The target is an SGNH/GDSL hydrolase family protein from Chloroflexota, possibly a single domain of it: MDKLAVLSVGDSTHLGFGKSRIYYAGMPSEKAFSIVQRKWEFPYQGFAWNLFYPKEQSKITIDGVNILVENVAPDEIRLRL

Our starting binder is an antibody Fv, numbered sequentially along each chain: VH: QVQLQESGPGLVKPSETLSLTCTVSGFSVSRADWHWVRQAPGKGLEWLGVIAESGDTSYNTPFTSRLTISVDTSKNQFSLKLSSVTAADTAVYYCAREDDGSFDHWGQGTLVTVSS VL: EIVLTQSPDFQSVTPKEKVTITCRASQSILIFLHWYQQKPDQSPKLLIKHAAVLQSGIPSRFSGSGSGTDFTLTINSLEAEDAATYYCQQFHQLPVTFGQGTKLEIK

Here is the predicted structure of the unmutated complex.
Amino acid sequence: MDKLAVLSVGDSTHLGFGKSRIYYAGMPSEKAFSIVQRKWEFPYQGFAWNLFYPKEQSKITIDGVNILVENVAPDEIRLRL
Amino acid sequence: QVQLQESGPGLVKPSETLSLTCTVSGFSVSRADWHWVRQAPGKGLEWLGVIAESGDTSYNTPFTSRLTISVDTSKNQFSLKLSSVTAADTAVYYCAREDDGSFDHWGQGTLVTVSS
Amino acid sequence: EIVLTQSPDFQSVTPKEKVTITCRASQSILIFLHWYQQKPDQSPKLLIKHAAVLQSGIPSRFSGSGSGTDFTLTINSLEAEDAATYYCQQFHQLPVTFGQGTKLEIK
């Protein structure tokens, strides 16, 4: 279960069946990066969250999925799911 | 190539039902969420409603009592019915495919005029 | 309901100039703001989704930025074919809403 996702700002990847989609939202500072989590529920009541992480954090968990953060840059993030 | 094409009567009498069909080609109608948007002459875009991949619908508040959106998978089409129309319903009607919140494909639009 | 307010409503511009159009949301919509171009007698065309993702086939002179409530569409070095009406659209929540539009004309 080793999926590579390379996301420019605004790009997204799905965390799996029945799970959220995540978007790279860039770096609000030199010390943090932002992921937007979105989960669509019918009747089209989407829920979305800003998630902020220290730049150095190499492991994050979103919607029960463990994600390795391999590289963080202002315009791009490299994730392994 | 995904293409959407609106069809239906261009003239509808007041108090009657406006009925339009969007024919989808190059993509299965059962595999996306589909929207109707309209634009009165010289005015901006107004969202009418959506039918989700599940078949569930949601309508913009002014239209909840008058609007029905449905799908015919055998014809690869989805449709709009707007009952009890008035001159205020005169507009160009667009069908659109949603991709994660944005509308990446639109029909070319069809003008519907409500006039006695 | 989330109201999107565009600025300006109208702008007459000279080719080669930089044009900036803004869209302000009445509450945070995170990154879920999209931009469309509509030329006379045509359907809208998606330019940018999720604030900043340029769509395939759209010239690189178009760019988008912003998050939360304030968003910007930029045309860097305007060309004559860019004369059109531009709309922002949100789908952070239902109902889907559009801005009132910004009309660009060529001087």
């Amino acid at each position: 279960m080793d999926k590579l996702a390379v996301l420019s700002v605004g790009d997204s990847t799905h965390l799996g069946f029945g799970k959220s989609r995540i978007y790279y939202a860039g770096m609000p500072s030199e010390k943090a990066f932002s992921i937007v989590q979105r989960k669509w529920e019918f009747p089209y009541q989407g829920f979305a969250w800003n998630l902020f992480y220290p730049k150095e954090q190499s492991k994050i968990t979103i919607d029960g999925v463990n994600i390795l953060v391999e590289n963080v840059a202002p315009d791009e993030i490299r994730l392994r799911l | 190539q995904v293409q959407l094409q609106e069809s239906g009567p261009g003239l509808v009498k007041p108090s009657e039902t406006l009925s339009l069909t969007c024919t989808v080609s190059g993509f299965s109608v059962s595999r996306a969420d589909w929207h109707w948007v309209r634009q009165a002459p010289g005015k901006g875009l107004e969202w009418l409603g959506v039918i989700a991949e599940s078949g569930d619908t949601s309508y913009n508040t002014p239209f909840t009592s008058r609007l029905t959106i449905s799908v015919d998978t055998s014809k690869n089409q989805f449709s709009l019915k707007l009952s009890s129309v008035t001159a205020a319903d005169t507009a160009v009607y667009y069908c659109a495919r949603e991709d994660d919140g944005s509308f990446d494909h639109w029909g070319q639009g069809t003008l519907v005029t409500v006039s006695s | 309901e989330i109201v999107l307010t565009q600025s300006p409503d109208f702008q007459s511009v000279t080719p080669k100039e930089k044009v900036t159009i803004t869209c302000r949301a009445s509450q945070s919509i995170l990154i879920f703001l999209h931009w469309y171009q509509q030329k006379p007698d045509q359907s809208p065309k998606l330019l940018i989704k999720h604030a900043a993702v340029l769509q395939s086939g759209i010239p690189s002179r178009f760019s988008g930025s912003g998050s939360g409530t304030d968003f910007t569409l930029t045309i860097n070095s305007l060309e004559a074919e860019d004369a059109a009406t531009y709309y922002c659209q949100q789908f952070h929540q239902l109902p889907v809403t559009f801005g009132q539009g910004t009309k660009l004309e060529i001087k």

The site has two parts. On the target's strands, Tyr23, Val36, Arg38 and Ala48 meet light-chain Phe32, while Arg21 forms a salt bridge with heavy-chain Asp100. A target loop presents Trp40, Phe42 and Tyr44 to residues from both antibody chains. All the complexes here are computed models, and every outcome is a prediction rather than a measurement. We compare each trial with the best design so far, which we call the reference.

We begin with heavy-chain Asp56Glu, and predicted binding is about the same. This CDR-H2 residue rests against target Phe42 at either length and keeps its charge. Light-chain Phe91 loses its packing against target Trp40, at no evident cost. We keep the starting design.

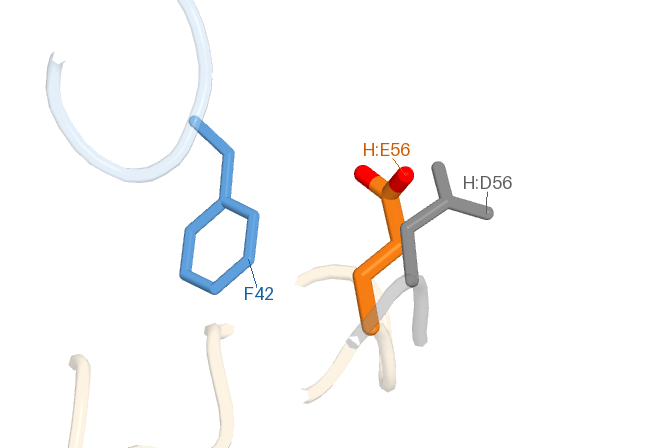
Heavy-chain Asp56Glu beside target Phe42, with the old side chain gray, the new one orange and the target blue. These views use one predicted model apiece and draw its polar contacts as dashes; the text goes by what most predictions agree on, which may be fewer bonds.

Next comes heavy-chain Asp33Trp/light-chain Gln93Tyr, which is predicted to bind worse. Asp33 packs against target Tyr44 and hydrogen-bonds to it, while Gln93 only grazes target Arg38. The variant cannot be placed reliably. Tryptophan may disrupt that hydrogen bond, but either replacement could be responsible.

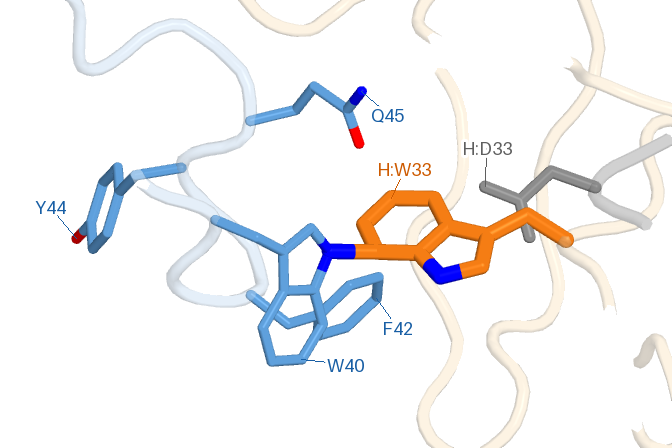
Heavy-chain Asp33Trp with target Trp40, Phe42, Tyr44 and Gln45.

With light-chain Phe91Tyr/Gln93Leu, in CDR-L3, predicted affinity rises. Tyr91 retains the backbone hydrogen bond to target Arg38 and the packing against Trp40, although it gives up target Tyr44. Leu93 exchanges a marginal contact with target Arg38 for packing against Gln45. A nonpolar side chain may settle more easily on this loop, but we cannot divide the credit. The pair becomes our reference.

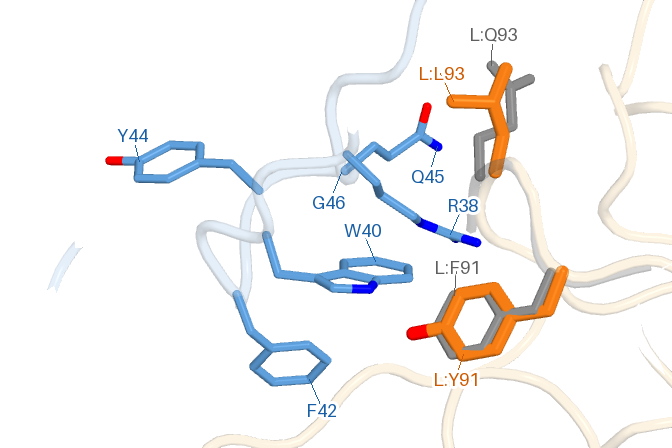
Light-chain Phe91Tyr/Gln93Leu with target Arg38, Trp40, Tyr44 and Gln45.

In the same loop, light-chain Tyr91Gln/His92Trp makes predicted binding far weaker. It removes the ring that lies against target Trp40 and enlarges a residue that skims target Arg38, Trp40, Gly46 and Ala48. No dependable pose emerges, so lost packing and crowding remain only possibilities.

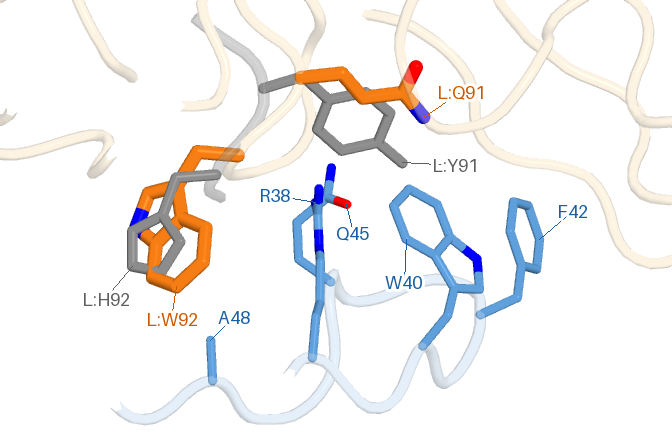
Light-chain Tyr91Gln/His92Trp with target Arg38, Trp40 and Ala48.

We move to CDR-L1 with light-chain Ile31Trp, and predicted affinity falls sharply. Isoleucine sits against target Tyr23, whereas the tryptophan variant has no convincing placement. Both side chains are hydrophobic, so the likely difficulty is fitting a large, rigid indole against the strands.

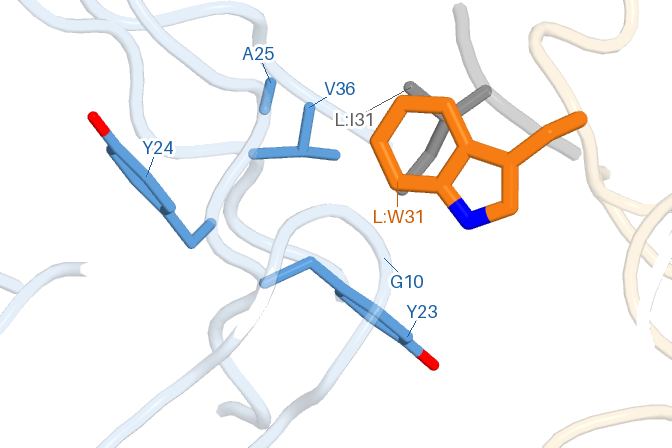
Light-chain Ile31Trp near target Tyr23, Ala25 and Val36.

Light-chain Leu30Ile/Tyr91Phe is predicted to bind worse. In the reference, Leu30 touches target Ala48 and Trp49, and Tyr91 engages target Arg38 and Trp40. The replacements merely move a branch and remove a hydroxyl, yet the pose becomes too uncertain for us to read new contacts.

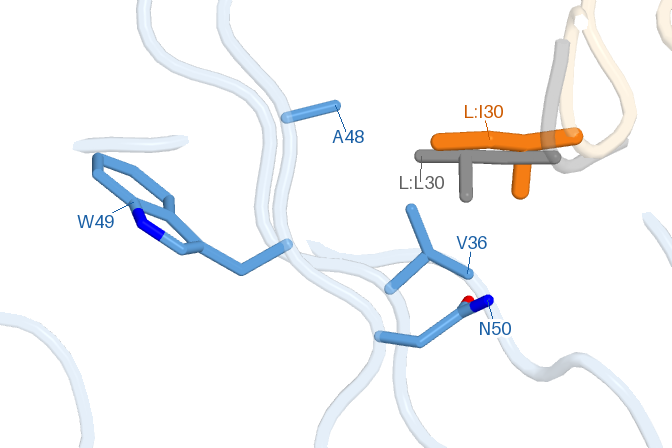
Light-chain Leu30Ile near target Val36, Ala48, Trp49 and Asn50.

Now take light-chain His92Phe: the modelled interface improves. Where the reference histidine only brushes the target, Phe92 makes a backbone hydrogen bond to target Arg38, one that the starting design also has. The phenyl ring cannot supply that bond itself, so it may help by seating the loop. We carry Phe92 forward.

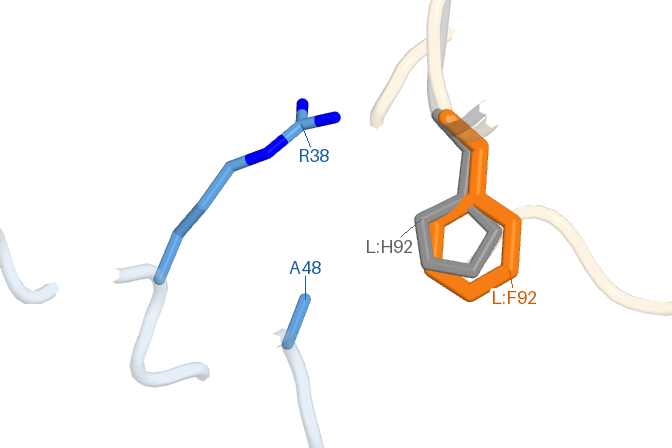
Light-chain His92Phe with target Arg38 and Ala48.

With heavy-chain Asp56Arg/Gly101Arg, predicted affinity is much lower. Position 56 still leans on target Phe42. In CDR-H3, Gly101 scarcely reaches target Trp40, whereas Arg101 packs against both Trp40 and Arg38, bringing two positive charges together. Heavy-chain Asp100 also loses a hydrogen bond to target Trp40. Repulsion plausibly outweighs the added packing, though neither arginine is tested alone.

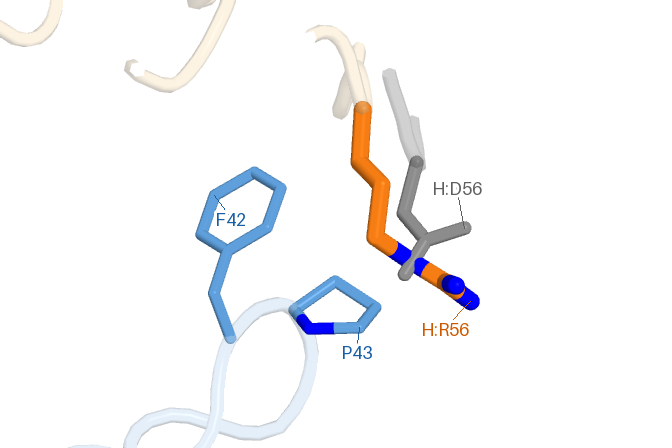
Heavy-chain Asp56Arg beside target Phe42 and Pro43.

Our next trial is heavy-chain Ala52Pro/Ser58Phe, and the modelled interface deteriorates. Both positions keep touching target Phe42, and Phe58 reaches target Pro43 as well. However, heavy-chain Asp56 loses its contact with that Phe42, and light-chain Leu94 loses its backbone hydrogen bond to target Gln45. A stiffer, bulkier CDR-H2 may shift how the target loop sits between the chains.

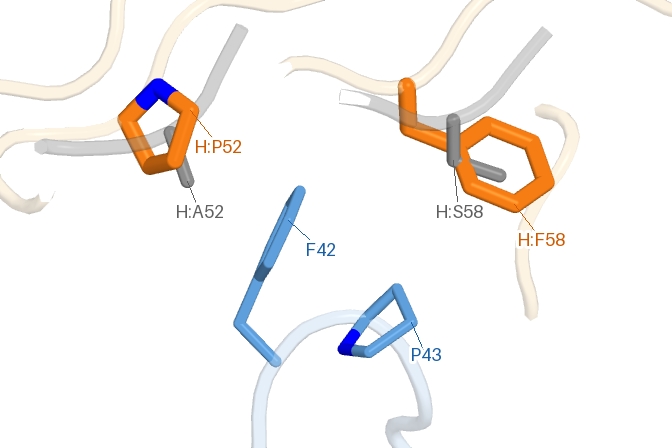
Heavy-chain Ala52Pro/Ser58Phe beside target Phe42 and Pro43.

We revisit light-chain Leu30Ile/Tyr91Phe, now with Phe92 present, and predicted binding is again weaker. Ile30 keeps target Ala48 but trades Trp49 for Val36. Phe91 preserves the contacts of the tyrosine, while heavy-chain Asp100 loses its hydrogen bond to target Trp40. Either loss could matter, and the two replacements remain entangled.

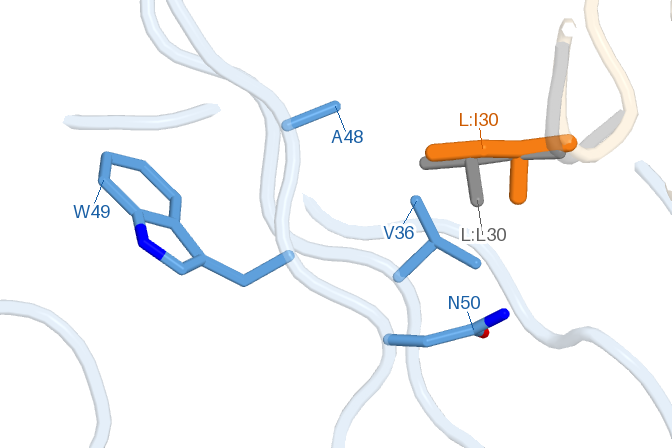
Light-chain Leu30Ile with target Val36, Ala48, Trp49 and Asn50.

In CDR-L2, light-chain His50Phe is predicted to bind far worse. Histidine lies against target Tyr23, and with phenylalanine we get no trustworthy complex. This suggests that an aromatic ring is not enough, and that histidine's smaller size or polar nitrogens matter.

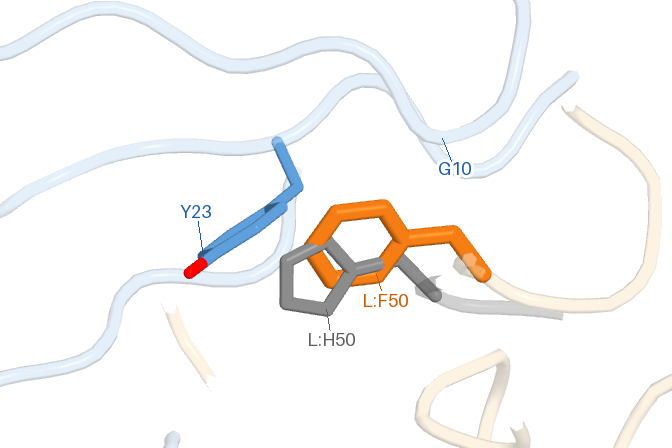
Light-chain His50Phe near target Gly10 and Tyr23.

With heavy-chain Asp56Ser, predicted affinity falls. Serine still contacts target Phe42, but the backbone hydrogen bond from light-chain Leu94 to target Gln45 disappears. The acidic group may help position this region indirectly, although the local contacts do not show how.

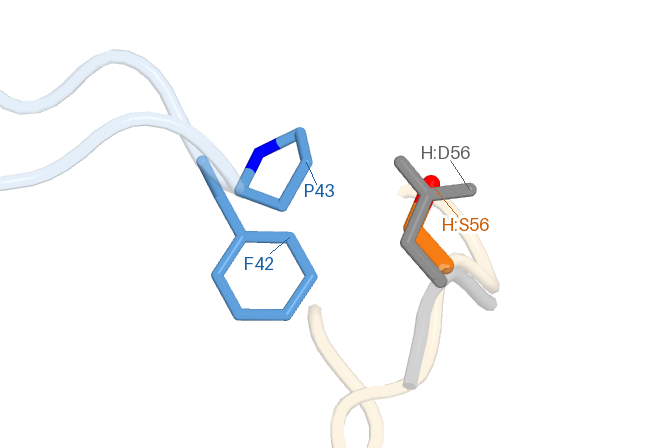
Heavy-chain Asp56Ser beside target Phe42 and Pro43.

For heavy-chain Asp56Ser/light-chain His50Trp, predicted binding is much weaker. The original residues touch target Phe42 and Tyr23 respectively, and the variant has no reliable pose. Since serine alone costs less, tryptophan probably adds to the damage, consistent with limited room at position 50.

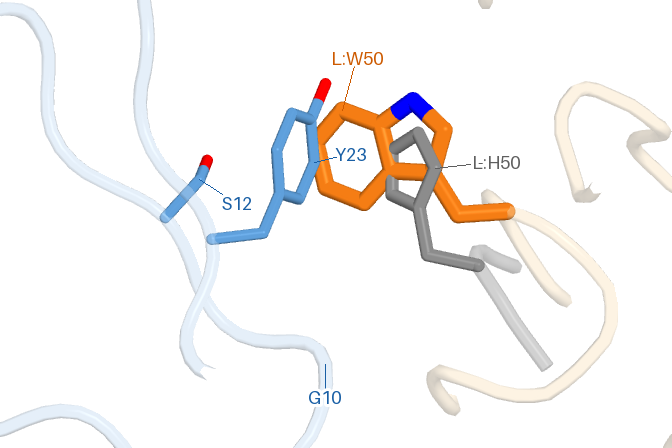
Light-chain His50Trp near target Gly10, Ser12 and Tyr23.

We try heavy-chain Asp56Glu on the current reference, and predicted affinity is essentially unchanged. Packing against target Phe42 persists. Set beside the serine result, this suggests that charge matters more here than exact length. Asp56 stays.

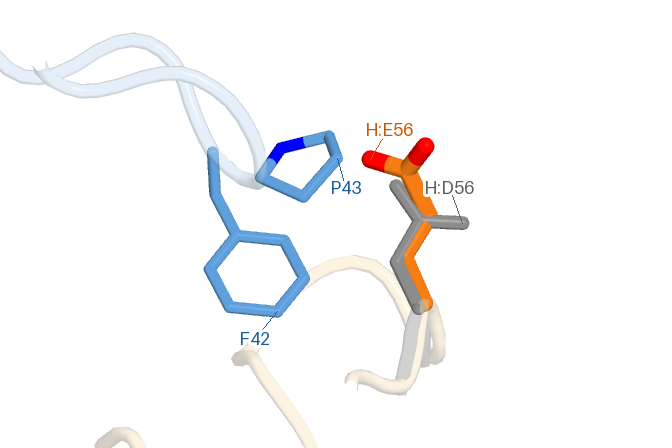
Heavy-chain Asp56Glu beside target Phe42 and Pro43.

Light-chain Tyr91His lowers predicted affinity steeply. Histidine keeps both the backbone hydrogen bond to target Arg38 and the packing against Trp40, so the contacts do not explain the drop. Perhaps a smaller, more polar ring covers the tryptophan less well.

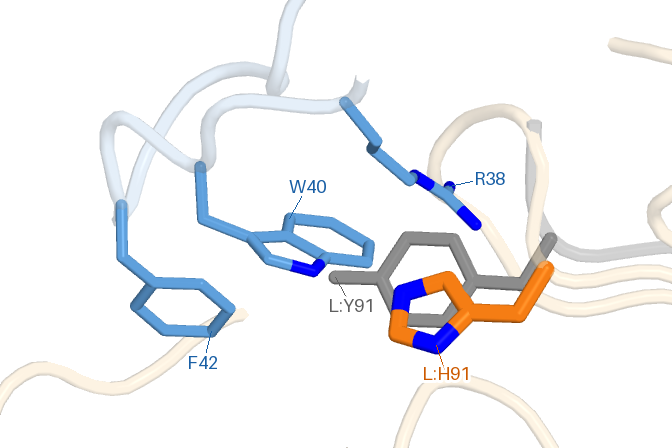
Light-chain Tyr91His with target Arg38, Trp40 and Phe42.

Back in CDR-L1, light-chain Ile31Leu is predicted to bind better. Leucine keeps target Tyr23 and adds Ala25 and Val36. Branching farther from the backbone seems to fit these strands without tryptophan's bulk. Elsewhere, light-chain Leu94 lets go of target Phe42, heavy-chain Asp100 gains packing against target Tyr23, and light-chain Val53 reaches target Asp11. Those two gains also appear in variants with weaker predicted binding, so the local fit is the likelier explanation. We keep Leu31.

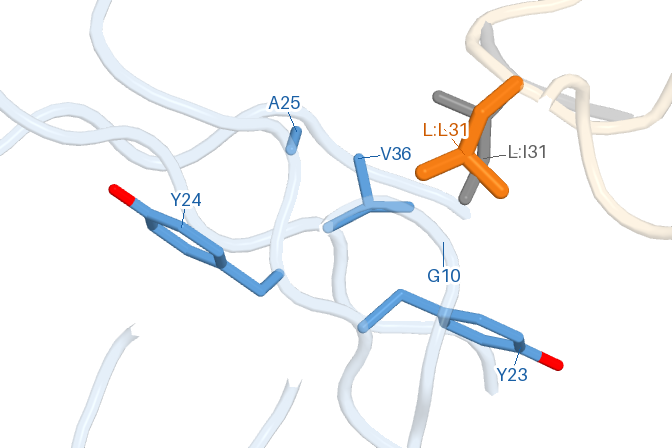
Light-chain Ile31Leu near target Tyr23, Ala25 and Val36.

The best design overall carries light-chain Ile31Leu/Phe91Tyr/His92Phe/Gln93Leu and an unchanged heavy chain. Its interface is modelled with confidence, and it is predicted to bind far better than the start: VH: QVQLQESGPGLVKPSETLSLTCTVSGFSVSRADWHWVRQAPGKGLEWLGVIAESGDTSYNTPFTSRLTISVDTSKNQFSLKLSSVTAADTAVYYCAREDDGSFDHWGQGTLVTVSS VL: EIVLTQSPDFQSVTPKEKVTITCRASQSILLFLHWYQQKPDQSPKLLIKHAAVLQSGIPSRFSGSGSGTDFTLTINSLEAEDAATYYCQQYFLLPVTFGQGTKLEIK

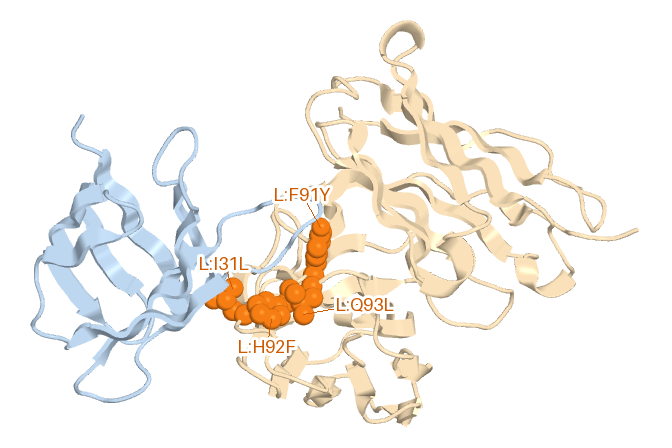
The whole final complex, with the target pale blue, the binder pale orange and the side chains that differ from the start as orange spheres.

So what does this target want? Along its strands, the predictions favor closely fitted hydrophobic side chains: light-chain Leu31 and Phe32 over target Tyr23 and Val36, and probably leucine at light-chain position 30. They favor compact, polar histidine at light-chain position 50. In CDR-L3, they favor Tyr91 and Phe92, whose backbones hydrogen-bond to target Arg38 while the residues pack against target Trp40 and Ala48 respectively. Beside them, light-chain Leu93, introduced only together with Tyr91, joins Leu94 against target Gln45.

On the heavy chain, Asp100, which is never varied, ties together target Arg21, Tyr23 and Trp40. Around target Phe42, the predictions favor an acidic residue at heavy-chain position 56 and, less certainly, small ones at 52 and 58. They argue against tryptophan at light-chain 31, larger rings at light-chain 50, histidine at light-chain 91 and, probably, positive charge near target Arg38. Added contact appears to help only when it suits the local shape and charge and leaves the surrounding hydrogen bonds intact.